# Side-chain recognition between a minibinder and an F420-dependent enzyme

The target is a PPOX class probable F420-dependent enzyme from Actinomycetes, or possibly one domain of it: MVGKPEAVQLDNATRMLVEGKNFATVATLNADGSPHTSVVWLDADDGAVVFSTTTNRRKGRNLARDPRVSLTVIDAENPYRTVDIAGIAELIDDPEKTLPMRLSHKYVDADPPLEPNTVHRLIVRVTPHRITGFTGTRS

The starting design is an 88-residue minibinder: SILSDKEYEELMKELEKIAKKDPNFKQAFEAVIENYEQQKEDGFTFAEFEMLLLFLLQVYLKNKKENGSDKMTEKQSKLVIAALILYQ

Here is the predicted structure of the unmutated complex.
Amino acid sequence: MVGKPEAVQLDNATRMLVEGKNFATVATLNADGSPHTSVVWLDADDGAVVFSTTTNRRKGRNLARDPRVSLTVIDAENPYRTVDIAGIAELIDDPEKTLPMRLSHKYVDADPPLEPNTVHRLIVRVTPHRITGFTGTRS
Amino acid sequence: SILSDKEYEELMKELEKIAKKDPNFKQAFEAVIENYEQQKEDGFTFAEFEMLLLFLLQVYLKNKKENGSDKMTEKQSKLVIAALILYQ
């Protein structure tokens, strides 16, 4: 009997890339199965990777329908250091917009823009189940 | 939409006036417009666009009040542009 894929841990090299001020490209699936990509700020959260979106954005709508997600993190200081993370997204309501605040301070040391009341923020929490890449420090 | 048509037109006239004399402001202003134009059919709303325009103006006015300058710094312009990532 084939078991469910298990979560994998963030090794130190991957965790450092995710915790650093690096950009990630996120891939999600459109309704017709075609890919959609976009760039996000991200952070680590207790073994998972988190980024912010809204209910209206395409990646938010895509992940609500199909939680499969892949992302690539590229080291801003050395673009030959990358990690690819495939996982499953959990969408968590963020009514206080805490993750945009955290990410804005992480990346640019400032508050994010105020948003209209109609913007409904989501924390996308990605549990990794496959991690690959070129970190240059793995041995 | 969060502004009346008249309020929006007055805001845009003021932002355009500043952009004519402030290259760093102009760069951020054009980036905010480009973000809306590229994403308006992908769930980015006019109300969100208006709030980003107000955010840009607030950064400019805060700098003028606190530092006495009619010119945004390159860092402040990059701050506005970087915030656009939250709307990808």
């Amino acid at each position: 009997m084939v078991g469910k894929p298990e979560a994998v841990q963030l090794d130190n090299a991957t965790r450092m890339l995710v915790e650093g001020k690096n950009f990630a490209t996120v891939a999600t699936l459109n309704a017709d199965g075609s890919p959609h990509t976009s760039v996000v700020w991200l952070d680590a959260d207790d073994g998972a990777v988190v980024f912010s979106t809204t209910t209206n954005r395409r990646k938010g709508r895509n992940l609500a329908r199909d939680p499969r997600v892949s992302l690539t993190v590229i080291d801003a200081e050395n673009p030959y250091r990358t990690v690819d993370i495939a996982g499953i997204a959990e969408l968590i309501d963020d009514p206080e917009k805490t993750l945009p605040m955290r990410l804005s301070h992480k990346y640019v040391d400032a508050d994010p823009p105020l948003e209209p009341n109609t913007v409904h923020r989501l924390i996308v929490r990605v549990t990794p189940h496959r991690i690959t890449g070129f970190t240059g420090t793995r041995s | 939409s969060i502004l009346s048509d008249k309020e929006y037109e007055e805001l845009m006239k003021e932002l355009e006036k500043i952009a004519k004399k402030d290259p760093n402001f102009k760069q951020a202003f054009e980036a905010v417009i480009e973000n809306y134009e590229q994403q308006k059919e992908d769930g980015f709303t006019f109300a969100e666009f208006e709030m980003l325009l107000l955010f840009l103006l607030q950064v400019y006015l805060k700098n003028k009040k606190e530092n006495g300058s009619d010119k945004m710094t390159e860092k402040q312009s990059k701050l506005v542009i970087a915030a656009l990532i939250l709307y990808q």

The target site combines a hydrophobic patch (F23, V40, W41), a basic stretch (R57, R58, K59, R61) and a proline-rich loop from A110 to P116. The binder meets it with helices 3 and 4 and the loop preceding helix 3.

All structures and binding changes are computed, and none is confirmed by measurement. Each trial edits the baseline, meaning the best design so far, and is compared with it.

## Trial 1: I85S

For the I85S variant, the predicted strength of binding shrinks. In binder helix 4, I85 rests against target F23, V40 and W41, whereas serine reaches only W41. Binder L79 also loses target A110. The small polar side chain probably leaves the hydrophobic patch poorly covered, with nothing in compensation. I85 stays.

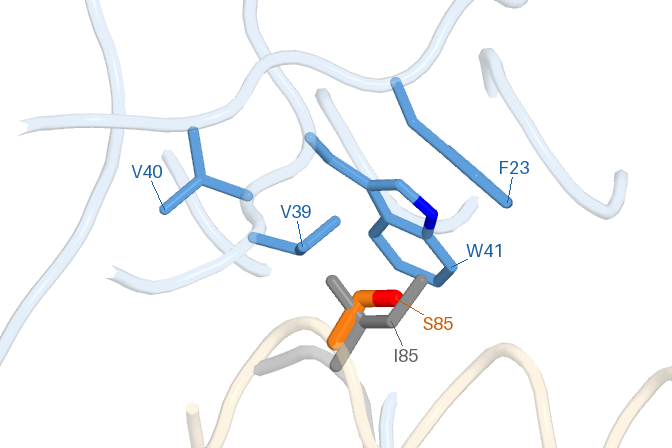
I85S beside target F23, V39, V40 and W41, with the old side chain gray, the new one orange and target residues blue. Here and below, any dashes link polar atoms that lie close in one sampled model; the text counts only contacts that most of the models share.

## Trial 2: A82Y

According to the prediction, A82Y makes the binder worse at holding the target. Alanine at this helix 4 position only grazes target W41 and V108. Tyrosine makes fuller contact with V108, but its ring may be too bulky to sit comfortably. The edit is dropped.

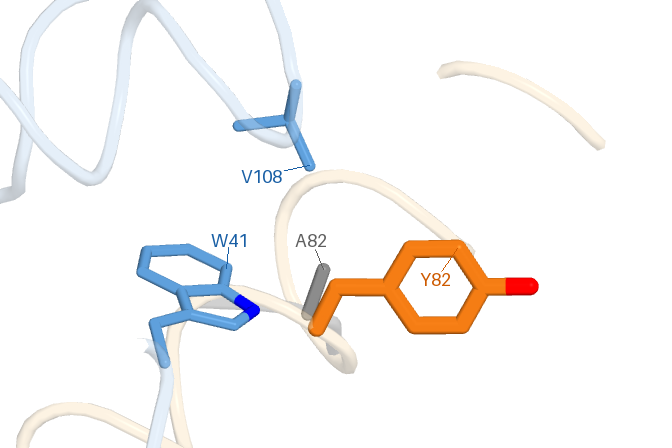
A82Y with target W41 and V108.

## Trial 3: A82V

The computed binding of the A82V variant is weaker than that of the baseline. Valine settles against target W41, and binder I85 and Y87 gain target V39 and P113 respectively, while binder L79 loses target A110. Even a modest branched side chain may shift how helix 4 lies. Alanine remains.

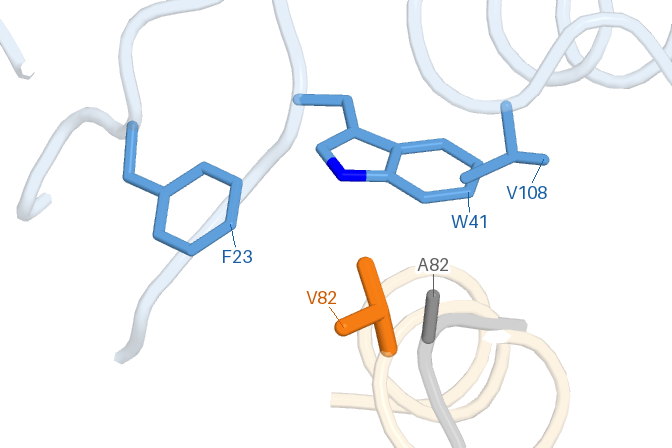
A82V with target F23, W41 and V108.

## Trial 4: A47I, L52Y and I85L

Set against the baseline, the variant with A47I, L52Y and I85L is predicted to be far inferior. The helix 3 replacements keep their partners, target P116 and P113. Binder L85, however, gives up isoleucine's hold on target F23, V40 and W41 and merely brushes V39. Leucine's different branching may fit poorly, although the trial cannot assign blame. None of the edits is kept.

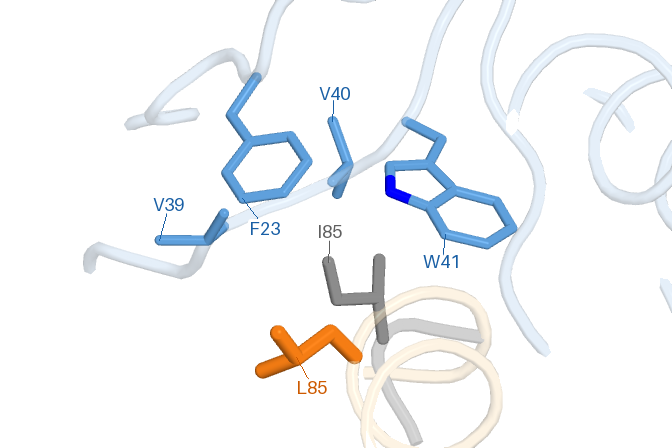
I85L with target F23, V39, V40 and W41.

## Trial 5: A82S

If A82S were made, binding would be expected to improve. Like alanine, serine lies only lightly against target W41 and V108. Binder Y87 gains target P113, while binder D42, E48 and M51 lose contacts with target R61, P116 and L114 respectively. These shifts do not readily explain the gain. A82S enters the baseline.

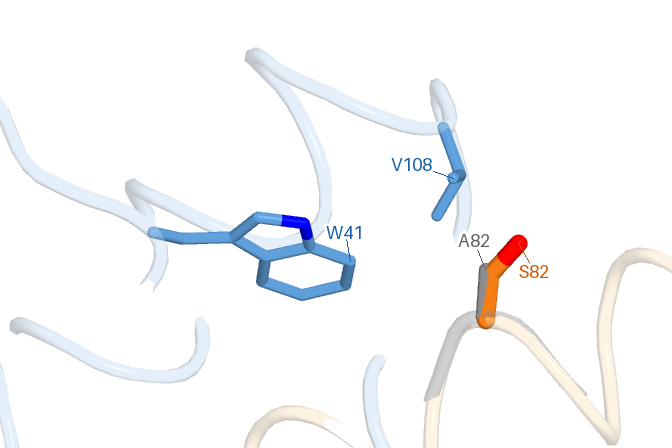
A82S with target W41 and V108.

## Trial 6: G43W

With G43W, predicted binding holds roughly steady. The binder's loop glycine skims target N56, R57 and R61. Tryptophan leans on R61 and forms a backbone hydrogen bond to R57, but neighboring binder D42 loses its packing and backbone hydrogen bond with target R58. Gains and losses plausibly cancel, and glycine stays.

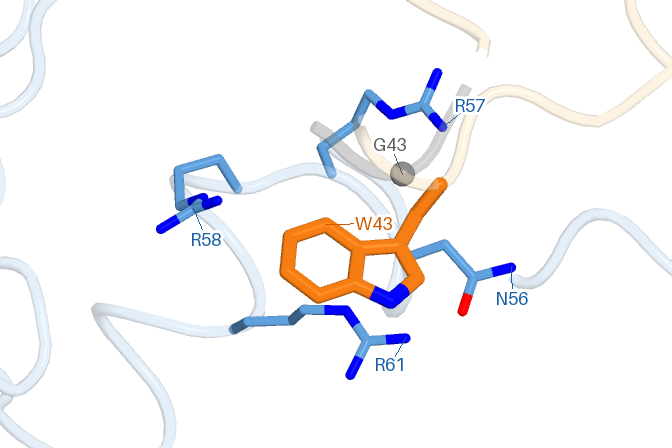
G43W with target N56, R57, R58 and R61.

## Trial 7: S82L

For the S82L variant, the modelled strength of binding shrinks sharply. Leucine presses against target F23 and V108, where serine made only light contact with the site. Binder L79 loses target A110, and binder E48 approaches the like-charged target E115. As with tyrosine and valine, added bulk appears to cost more than it earns. Serine is retained.

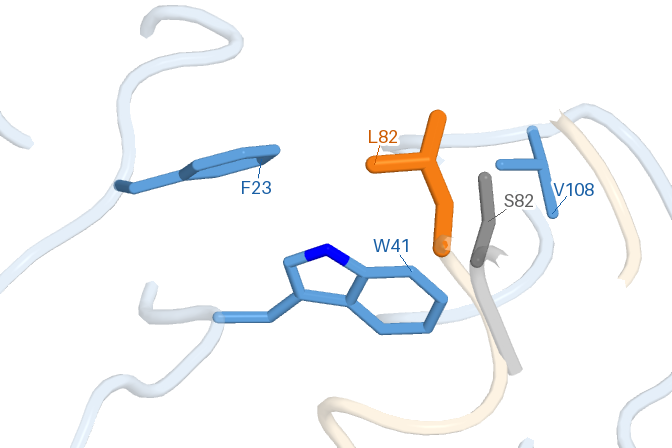
S82L with target F23, W41 and V108.

## Trial 8: D42W

According to the prediction, D42W loosens the binder's hold on the target. In the binder loop, D42 engages target R58 through packing, a salt bridge and a hydrogen bond between backbones. Tryptophan keeps only the packing, and losing the polar links together may account for the decline. The baseline stands.

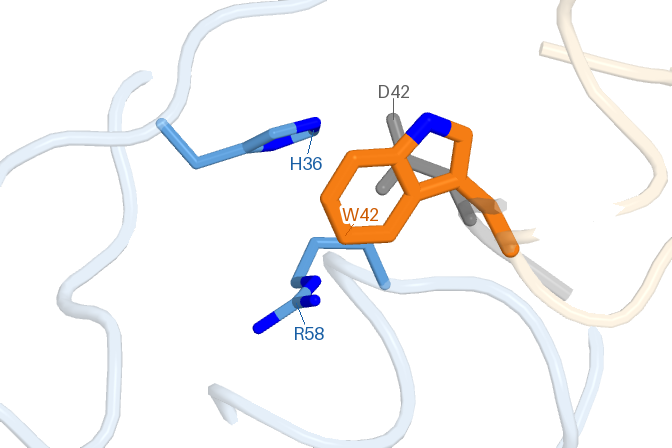
D42W with target H36 and R58.

## Trial 9: Y87F

The Y87F variant's predicted binding is weaker than the baseline's. Near the end of binder helix 4, either ring lies against target P113 and E115, but phenylalanine lacks the hydroxyl that hydrogen-bonds to E115. Binder E48 also moves close to that acid. A new backbone hydrogen bond to target R57 does not compensate, suggesting that the hydroxyl matters. Y87 stays.

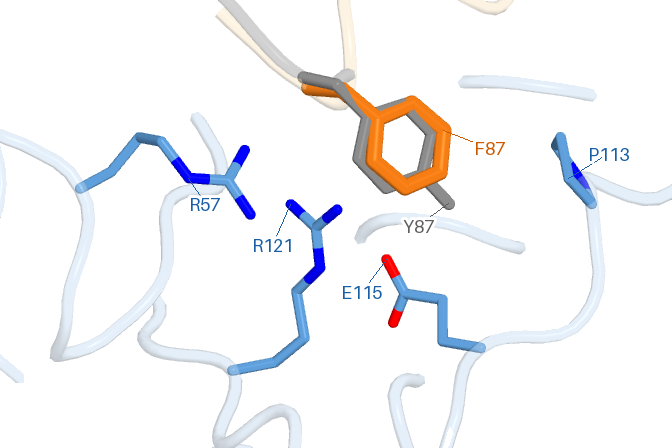
Y87F with target R57, P113, E115 and R121.

## Trial 10: E48G, F55V and L86V

Compared with the baseline, the variant carrying E48G, F55V and L86V is far inferior in computed binding. Beforehand, binder E48 forms a salt bridge with target R57, binder F55 covers target P113, and binder L86 lies against target W41 and P100. Shortening all three probably removes too much support, but the variant cannot be placed reliably on the target, so its contacts are unknown. The edits are discarded.

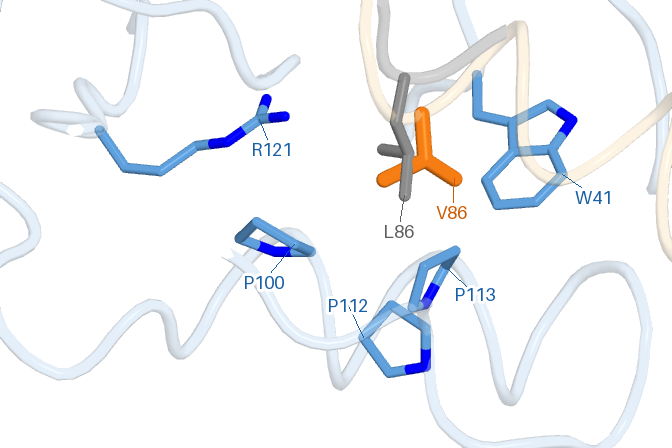
L86V with target W41, P100, P112, P113 and R121.

## Trial 11: F44D

If F44D were made, binding would be expected to remain about the same. Binder F44 only grazes target R57, while aspartate makes a backbone hydrogen bond to target N56. Binder D42 gains a salt bridge with target R61 but loses its backbone bond to R58, and binder L52 and Y87 leave target P113. The exchange seems even, and the edit is not adopted.

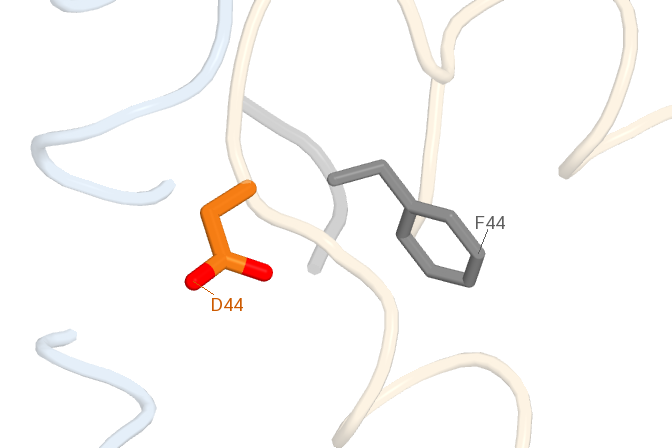
F44D, with the old binder laid onto the new pose and no target residue near enough to draw.

## Trial 12: F44W, S82Y and L86W

With F44W, S82Y and L86W, predicted binding weakens greatly. Binder W44 rests on target R57, and binder Y82 makes only glancing contact. Binder W86 keeps target W41 and reaches F23 and V39, but gives up P100 and the backbone bond to R121. Binder Y87 also loses its hydrogen bond to target E115. The large rings may displace helix 4, though their effects cannot be separated. All are dropped.

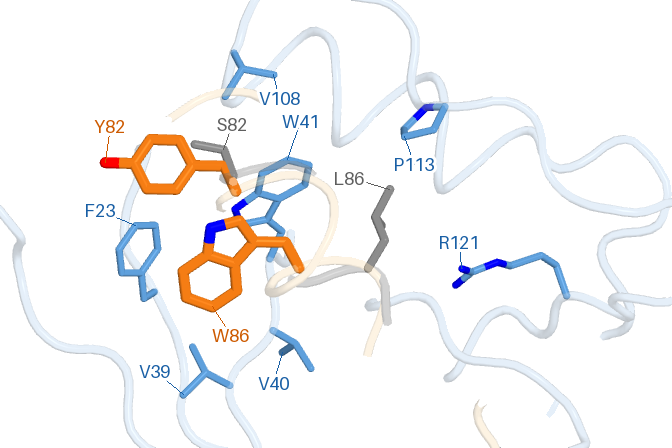
L86W and S82Y with target residues including F23, V39, W41, V108 and R121.

## Trial 13: L54M, L79K and Y87F

For the variant with L54M, L79K and Y87F, computed binding strength falls steeply. Binder position 54 has no lasting target contact in either form. Binder K79 keeps target V108 and hydrogen-bonds to its backbone but loses A110, while binder F87 again lacks the bond to target E115. The drop exceeds that of Y87F alone, so one or both companion edits probably contribute. The baseline is unchanged.

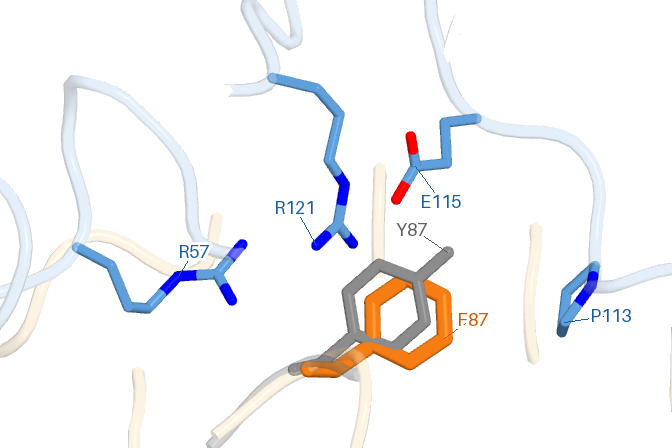
Y87F with target R57, P113, E115 and R121.

## Trial 14: D42Y

According to the prediction, D42Y makes the binder no better or worse at holding the target. Tyrosine forfeits the salt bridge with target R58 and keeps the packing, as tryptophan did, but also preserves the backbone hydrogen bond. Binder L86 adds a backbone bond to target R57. The charge thus seems dispensable when these links are present. D42 stays.

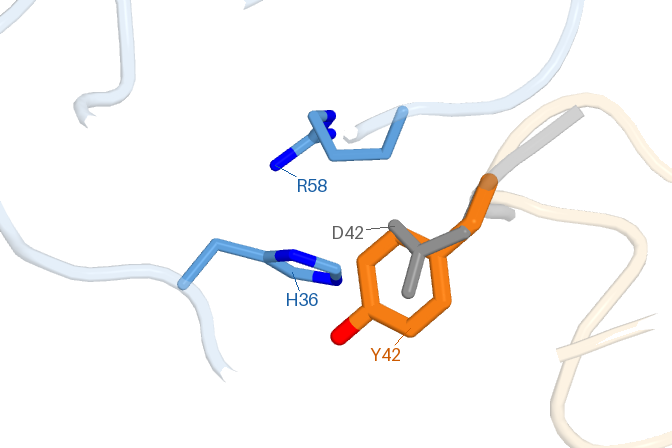
D42Y with target H36 and R58.

## Trial 15: F44L

The modelled binding of the F44L variant is stronger than that of the baseline. Leucine, like phenylalanine, only brushes target R57, so the contacts do not explain the gain. The smaller side chain may suit the binder's own loop. F44L is carried forward.

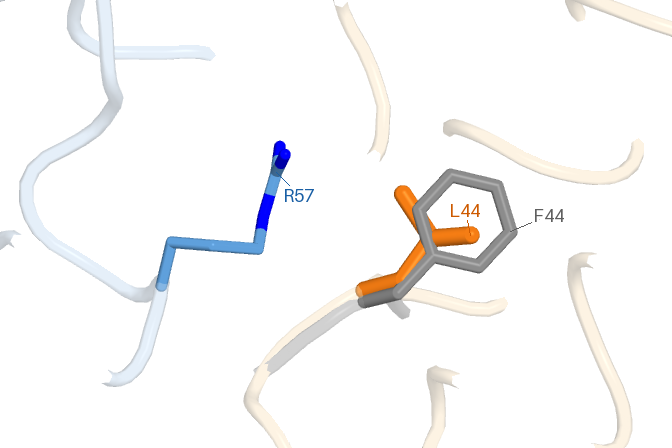
F44L with target R57.

## Trial 16: E30D, M51V and A83Q

Set against the baseline, the variant with E30D, M51V and A83Q is superior in predicted binding. Position 30, in binder helix 2, has no stable target contact. Binder V51 keeps target E115 but gives up methionine's reach to P113 and P116. Binder Q83 retains alanine's contact with target P113, adds P112 and hydrogen-bonds to S104. Glutamine's length and polar tip plausibly suit this spot, but no edit is tested alone. All three join the baseline.

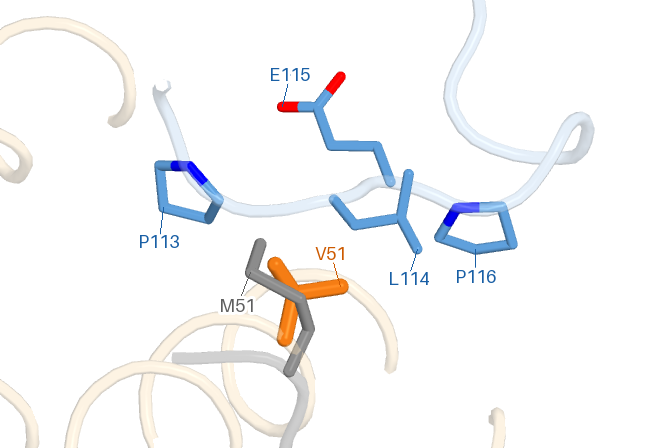
M51V with target P113, L114, E115 and P116.

## Trial 17: Q83L, L86N and Y87L

If Q83L, L86N and Y87L were made, binding would be expected to suffer severely. Binder L83 touches target W41 and P113 but cannot hydrogen-bond to S104. Binder N86 keeps only target W41, losing P100 and the backbone bonds to R57 and R121. Binder L87 abandons target P113 and E115. The combined losses probably loosen the end of helix 4, and none of the edits is kept.

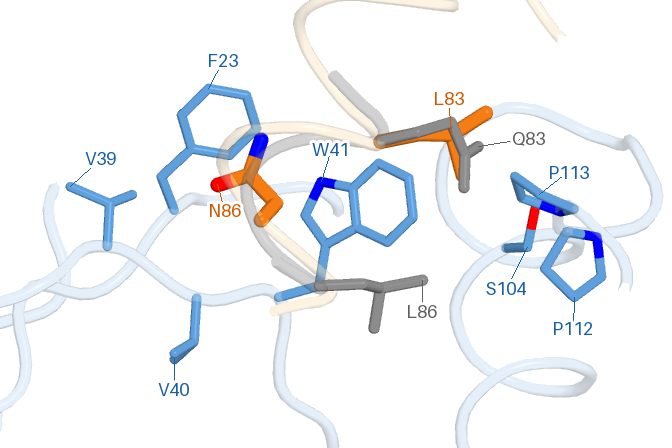
L86N and Q83L, with the old binder laid onto the new pose, near target residues including W41, S104, P112 and P113.

## Trial 18: I85S

With I85S on the present baseline, predicted binding holds about steady. Serine gives up target F23, V39 and V40, but this time hydrogen-bonds to W41 as well as touching it. Binder E41 also gains a backbone bond to target R58. These additions, absent in trial 1, may offset the lost packing, so an edit's cost can depend on its background. I85 remains.

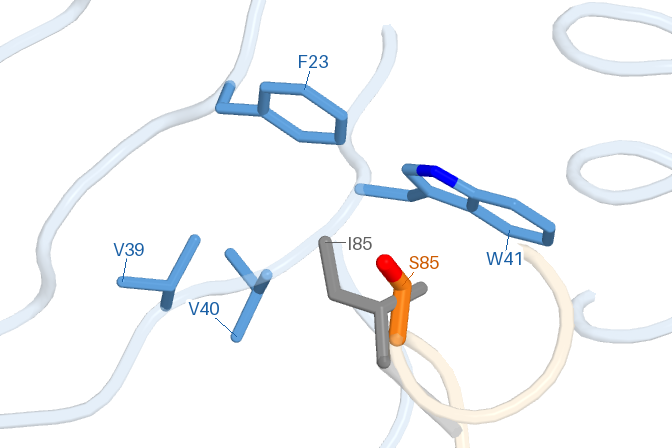
I85S with target F23, V39, V40 and W41.

## Trial 19: K6E

For the K6E variant, the predicted strength of binding persists. Neither residue at this position in binder helix 1 keeps contact with the target, which probably explains why reversing the charge matters little. The edit is not adopted.

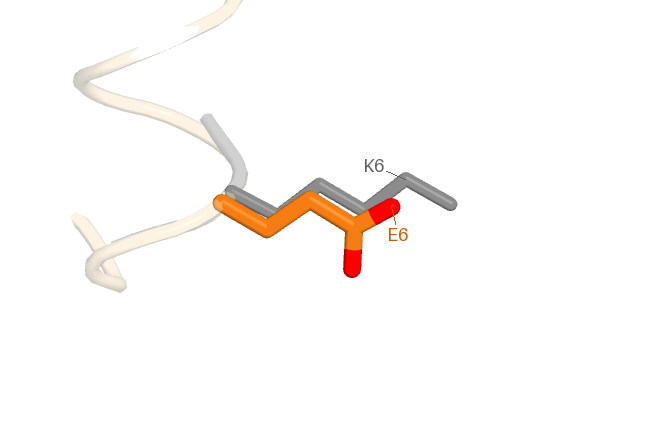
K6E, with no target residue close enough to draw.

## The resulting design

The best design carries E30D, F44L, M51V, A82S and A83Q, and is predicted to bind far better than the start: SILSDKEYEELMKELEKIAKKDPNFKQAFDAVIENYEQQKEDGLTFAEFEVLLLFLLQVYLKNKKENGSDKMTEKQSKLVISQLILYQ

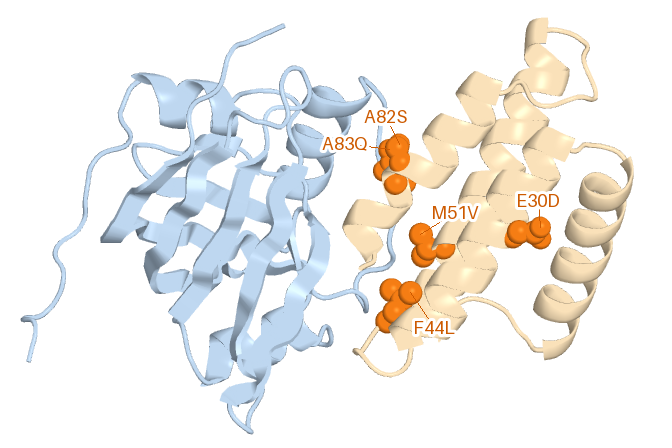
The whole final complex, with the target pale blue, the binder pale orange and side chains that differ from the start as orange spheres.

## What this target wants from a binder

The predictions favor an interface carried mainly by binder helix 4. Aliphatic side chains suit binder positions 79, 85 and 86: L79 meets target V108 and A110, I85 covers the hydrophobic patch, and L86 meets target W41 and P100. Serine at 85 is tolerated only in the background where it hydrogen-bonds to target W41. Binder Q83 and Y87 both combine packing against the proline-rich loop with a hydrogen bond, to target S104 and E115 respectively. The evidence for tyrosine is direct, while that for Q83, L79 and L86 comes from combined edits. Binder position 82 should stay small, preferably serine.

In helix 3, the best design pairs acidic binder E48 with target R57 and aromatic binder F55 with target P113. The preceding binder loop is more forgiving: aspartate or tyrosine serves at 42, and leucine is favored at 44.

The predictions argue against bulk at binder position 82, tryptophan at 42, removal of the Y87 hydroxyl, and replacing several established anchors at once. Added hydrophobic contact does not by itself improve predicted binding, especially when it disturbs neighboring contacts.